# Designing an antibody Fv against a bacterial DUF86 domain-containing protein

Target sequence: MSSKDQLVLKKIQQHIESILRYCQGVRNFQQFQSDSMLVEATVFNLMQIGELAKVSLSDEAKAQLTAIPWPQLYGMRNRIVHGYAGVNMNIVWDTIQMDLPKLLEELQSIQSEN

Starting heavy and light chains, each numbered sequentially: VH: EVQLVESGGGLVQPGGSLRLSCAASEFTFSSYAMSWVRQAPGKGLEWVSVITARGIINYADSVKGRFTISRDNSKNTLYLQMNSLRAEDTGVYYCARVSFRSFDYWGQGTLVTVSS VL: DIQMTQSPSSLSASVGDRVTITCQASQDIYDNLNWYQQKPGKAPKLLIFDATSLQTGVPSRFSASGSGTDFTFTISSLQPEDIATYYCHQLSASGATFGQGTRLEIK

Every structure and binding outcome here was predicted by computer, not measured.

## The heavy loops and their light-chain neighbors

Binding was evaluated for heavy S99N, which was predicted to hurt it badly. Ser99 in CDR-H3 had only grazed the target's Gln72, Asp99 and Lys102, and with Asn the complex could not be modelled reliably. The spot may have little room for a larger side chain.

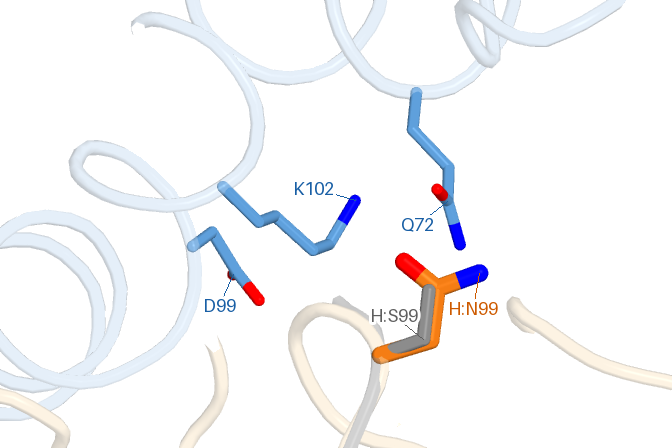
Heavy S99N overlaid on the earlier pose near target Gln72, Asp99 and Lys102, with the old side chain gray, the new one orange and target residues blue. These views use one predicted model apiece and draw its polar contacts as dashes; only those that persist from model to model count as bonds in the text.

The form with heavy A33Y, heavy A53K and light D50H was predicted to grip less tightly. Heavy Ala33 and Ala53 had rested on the target's Met98 and Pro101, while light Asp50 brushed its Gln72. No dependable pose emerged. Crowding at the alanine sites is plausible, but no replacement was isolated.

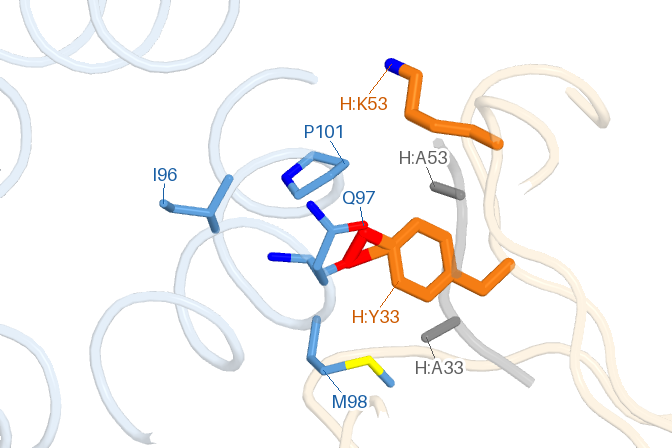
Heavy A33Y and A53K near target Gln97, Met98 and Pro101.

The candidate with heavy S31Y, heavy F100D and light Y30V was a far weaker predicted binder. Heavy Ser31 had made a backbone hydrogen bond with target Lys102, heavy Phe100 had lain against Pro69, Gln72, Leu73, Asp99 and Lys102, and light Tyr30 against His82, Asn88 and Ile91. The new pose was uncertain, but losing both rings probably sacrificed much packing.

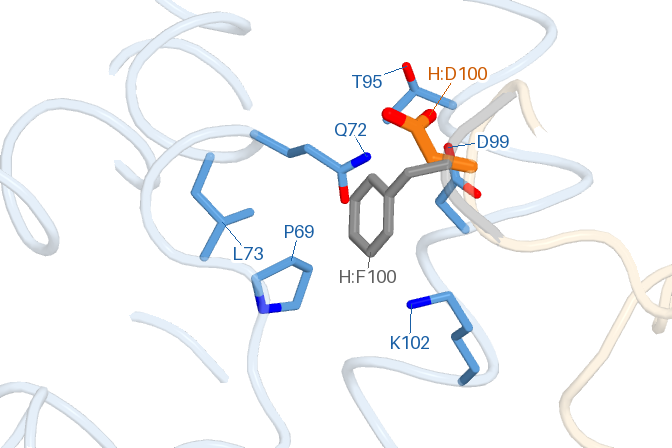
Heavy F100D overlaid on the earlier pose near target Pro69, Leu73 and Asp99.

What heavy S31N, light D31S and light L91Y did was sharply reduce predicted binding. Besides altering heavy Ser31, they removed light Asp31's salt bridge to target Arg79 and put a ring where light Leu91 had skimmed target Asp94 and Met98. Without a trustworthy pose, the cause remained open.

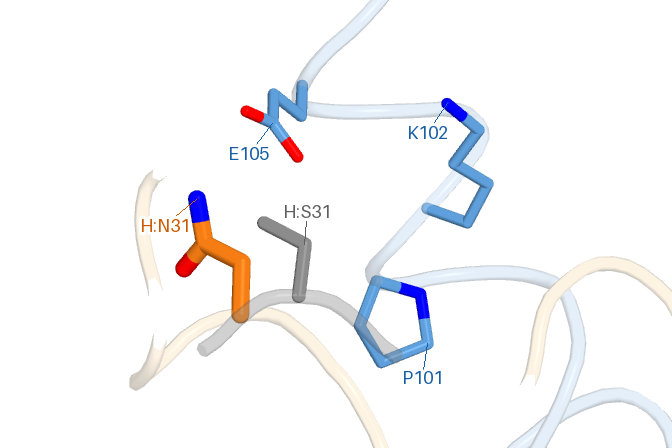
Heavy S31N near target Pro101, Lys102 and Glu105.

Heavy Y32D, F100S and R101W together hurt computed binding severely. Tyr32 had leaned on target Lys102, Phe100 had covered the patch around target Pro69, and Arg101 had sat near the like-charged target Arg79. The complex was left unresolved, perhaps partly because position 100 again lost its ring.

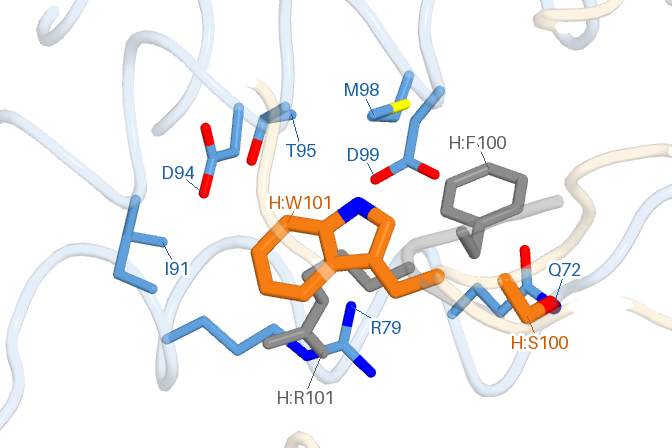
Heavy R101W and F100S near target Gln72, Arg79, Asp94 and Asp99.

With heavy I56R and light Q27N, the modelled grip was much looser. Heavy Ile56 in CDR-H2 had lain against target Gln97, whereas light Gln27 had no lasting contact. That makes the long, charged arginine the likelier culprit, though no credible pose confirmed it.

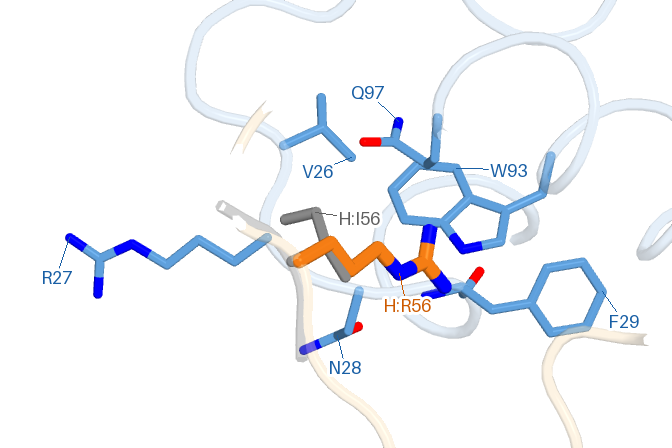
Heavy I56R overlaid on the earlier pose near target Arg27, Trp93 and Gln97.

The heavy R101D candidate, still built from the starting design, was predicted to be far weaker and had no reliable pose. The old contact did not explain this, since reversing the charge should have eased repulsion from target Arg79. The nearby target Asp94 and Asp99 may have repelled the new acid.

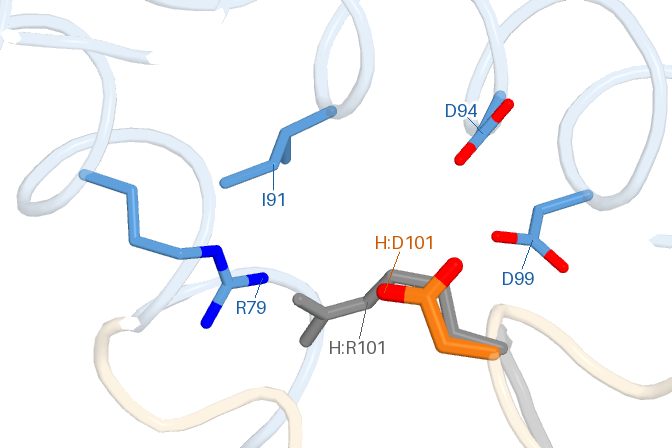
Heavy R101D overlaid on the earlier pose near target Arg79, Asp94 and Asp99.

## The light loops and the heavy-chain rim

Light N32Y with light S92G boosted predicted binding, making this the best design so far. Asn32 in CDR-L1 had made no steady contact, but Tyr32 reached the target's Gln72 and Arg79, plausibly filling a gap. Gly92, like the serine, barely met the target. Heavy Thr28 and Ser31 gained hydrogen bonds to target Glu105, while Ser31 left target Lys102 and heavy Ala33 left target Met98.

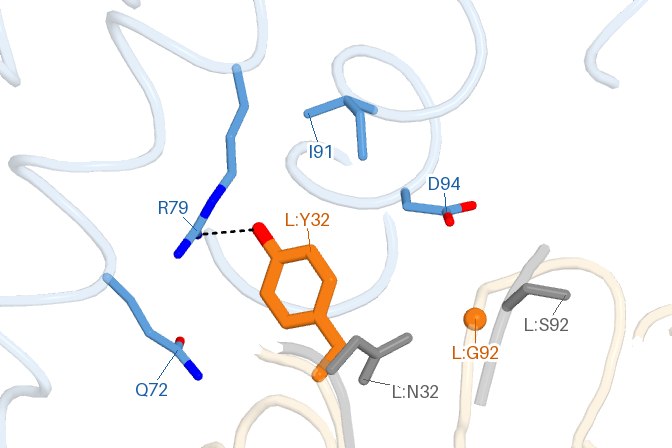
Light N32Y and S92G near target Gln72, Arg79 and Asp94, with the old binder overlaid on the new pose.

Heavy R54G, heavy F100Y and light L91I helped computed binding and were carried forward. Gly54 gave up the arginine's contacts, including hydrogen bonds to the backbone of target Leu20 and Cys23. Tyr100 kept the ring against target Pro69, Asp99, Lys102 and Leu103, and Ile91 stayed on target Met98. Heavy Ala33 regained Met98 and light Tyr32 reached target Ile91, though heavy Ser31 lost its hydrogen bond. No single replacement could be credited.

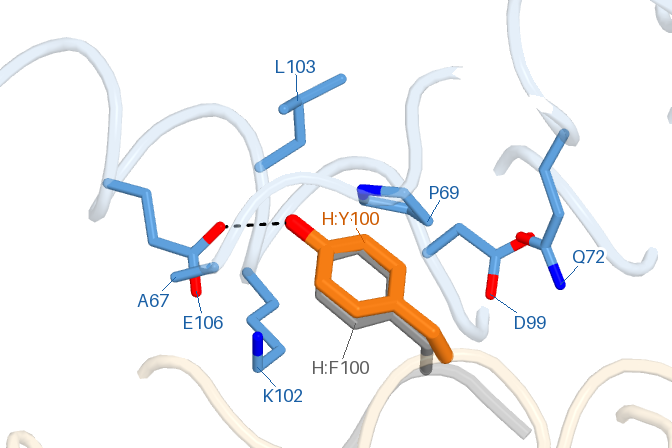
Heavy F100Y near target Pro69, Lys102, Leu103 and Glu106.

The heavy Y32S form was predicted to grip more tightly and became the best design so far. The contacts did not explain why: Ser32 lost the tyrosine's contact with target Lys102, and heavy Arg97 now sat near that like charge. Removing the ring may have let neighboring loops settle.

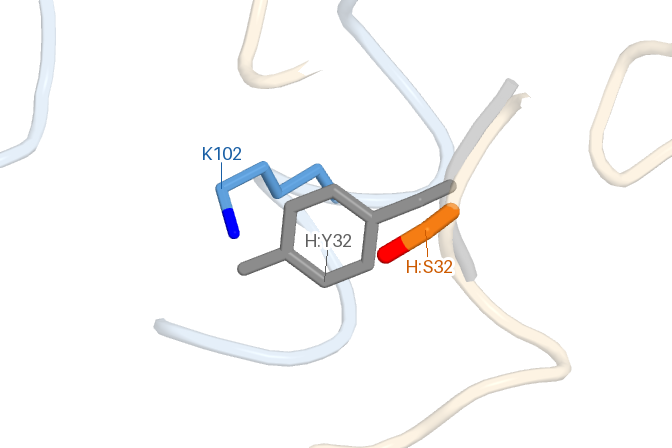
Heavy Y32S near target Lys102.

## CDR-H3 and the surface around target Arg79

The candidate carrying heavy S99Y and Y100M was a much weaker binder in the model. Tyr99 added a hydrogen bond to the backbone of target Ala67 and pressed against Lys102. However, heavy Tyr100 had by now been hydrogen bonding to target Glu106, and methionine lost that along with contacts to Lys102 and Leu103. Light Tyr30 and Tyr32 also slipped off target Arg79 and Gln72, respectively.

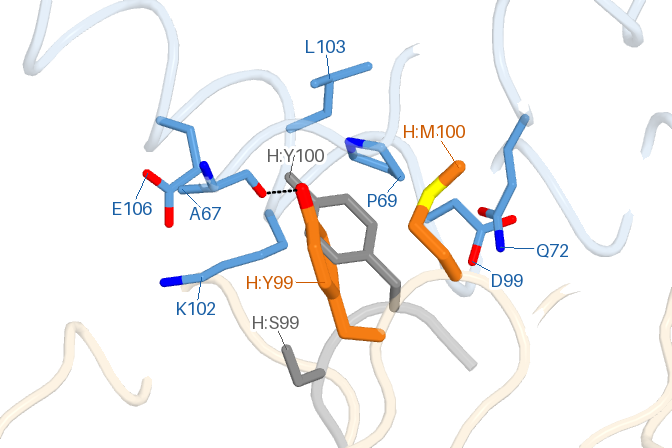
Heavy Y100M and S99Y near target Ala67, Pro69, Lys102 and Glu106.

Heavy Y100L alone reduced predicted binding. Where tyrosine had spanned the target from Pro69 to Glu106, leucine touched only Pro69. Being hydrophobic was apparently not enough without the ring's reach and its hydroxyl.

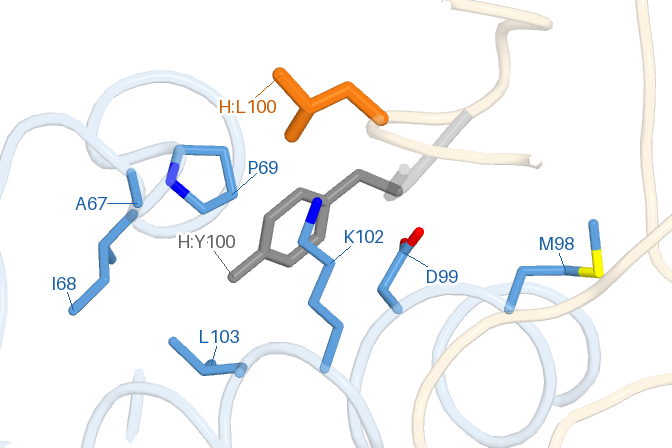
Heavy Y100L near target Pro69, Asp99, Lys102 and Leu103.

Heavy S31N, light D31W and light Y32F together hurt modelled binding. Heavy Asn31 stayed against target Glu105. Light Trp31 spread over target Gln72, Gly75, Met76 and Arg79 but gave up the salt bridge to Arg79. Light Phe32, lacking a hydroxyl, lost its hydrogen bond to that arginine and shifted to target Ile91. Although light Asp28 formed a new bridge, the result suggested that Arg79 preferred its earlier polar partners.

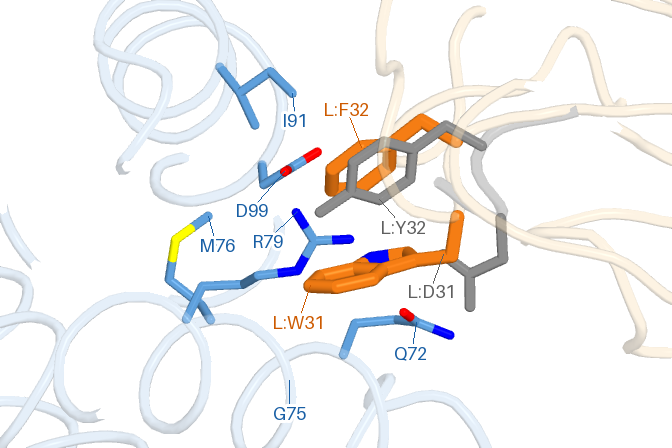
Light D31W and Y32F near target Gln72, Met76, Arg79 and Ile91.

The heavy R101A form had a far looser predicted grip. In the best design so far, Arg101 lay against target Asp94, hydrogen bonded to Thr95 and formed a salt bridge with Asp99. Alanine kept none of this, and neighboring heavy Tyr100 slid off target Lys102 and Glu106. The arginine seemed to anchor the whole loop.

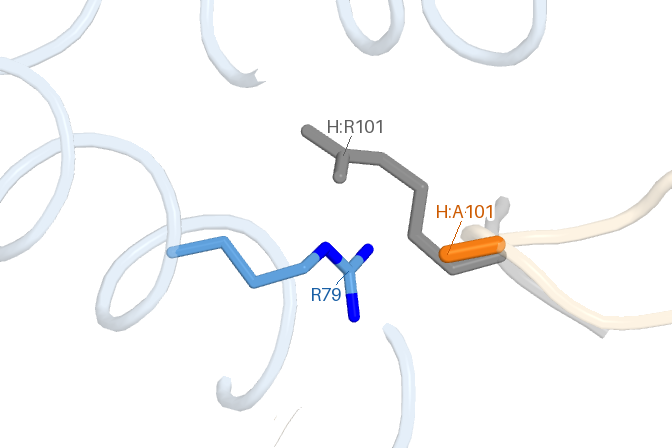
Heavy R101A near target Arg79, with the old binder overlaid on the new pose.

## The interface from target Pro69 to Asp99

The candidate with heavy R97K, light D50H and light S94H was the stronger predicted binder and became the best design so far. Light His50 kept the aspartate's hydrogen bond to target Gln72, and its ring also reached Pro69. Heavy Lys97 remained near target Lys102, and light His94 still only brushed target Asp94. Heavy Tyr100 gained a hydrogen bond to the backbone of target Leu103, and heavy Arg101 a salt bridge to Asp94. D50H had appeared in a losing combination earlier, a reminder that grouped results cannot judge one replacement.

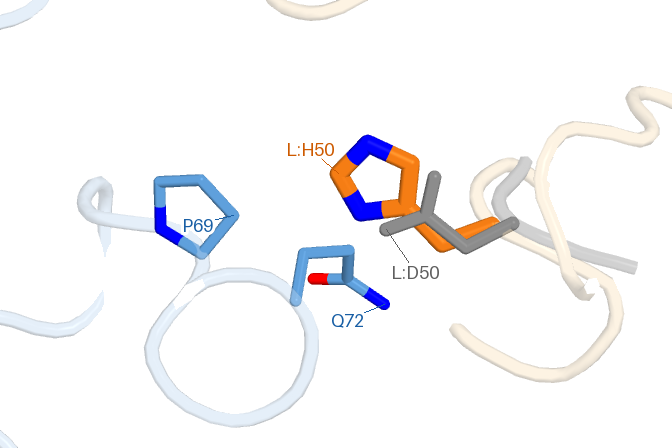
Light D50H near target Pro69 and Gln72.

Heavy T52N, heavy R101K and light D31S left predicted binding about where it was and were not kept. Asn52 added hydrogen bonds to target Gln97, and Lys101 preserved the salt bridges to target Asp94 and Asp99. Light Ser31 lost its bridge to target Arg79, but light Asp28 supplied one. Some packing on target Trp93, Met98 and Pro101 disappeared, so gains and losses may have cancelled.

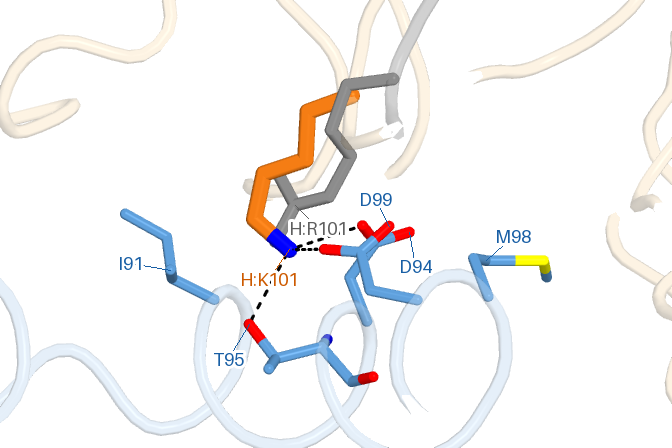
Heavy R101K near target Asp94, Thr95 and Asp99.

Light Y30D hurt computed binding. The tyrosine had lain against target Arg79 and Ile91. Aspartate gained a salt bridge to Arg79 but lost Ile91, and light Ala93 lost its packing against target Asp94. With light Asp31 already pairing with Arg79, another acid was probably worth less than the ring.

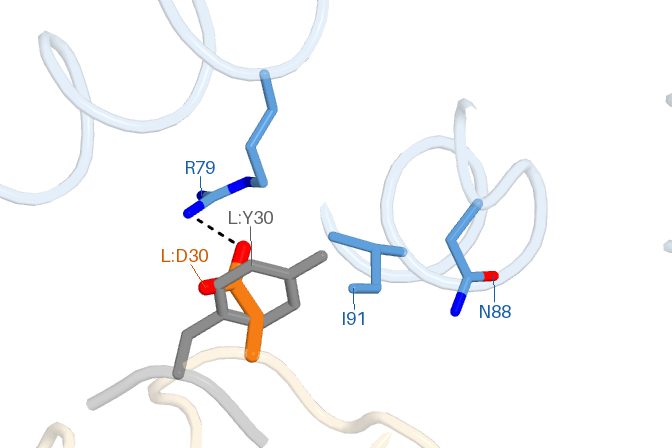
Light Y30D near target Arg79, Asn88 and Ile91.

## What this target wants

The best design overall carried heavy Y32S, R54G, R97K and F100Y, plus light N32Y, D50H, L91I, S92G and S94H. It was predicted to bind far better than the start, with a confidently modelled interface.

Final sequences: VH: EVQLVESGGGLVQPGGSLRLSCAASEFTFSSSAMSWVRQAPGKGLEWVSVITAGGIINYADSVKGRFTISRDNSKNTLYLQMNSLRAEDTGVYYCAKVSYRSFDYWGQGTLVTVSS VL: DIQMTQSPSSLSASVGDRVTITCQASQDIYDYLNWYQQKPGKAPKLLIFHATSLQTGVPSRFSASGSGTDFTFTISSLQPEDIATYYCHQIGAHGATFGQGTRLEIK

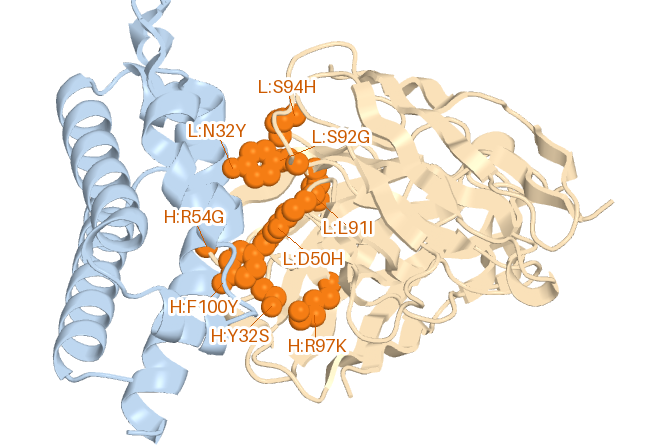
The final complex, with the target pale blue, the binder pale orange and side chains that differ from the start as orange spheres.

The predictions favor an interface anchored by CDR-H3. Heavy 100 wants an aromatic ring, with tyrosine spanning target Pro69 to Glu106. Heavy 101 wants a long positive side chain for target Asp94 and Asp99: arginine, or possibly lysine.

On the light chain, they favor tyrosines at 30 and 32 around target Arg79, an acid such as Asp31 to pair with it, and His50 beside target Pro69 and Gln72. Compact nonpolar residues, including heavy Ala33, Ala53 and Val98 and light Ile91, cover target Met98 and Pro101, while heavy 32 did better as serine than tyrosine.

The predictions argue against losing the ring at heavy 100 or light 30, removing or reversing the charge at heavy 101, and enlarging heavy Ser99. Bulkier residues at heavy 33, 53 and 56 are also suspect, though they were tried only in combinations.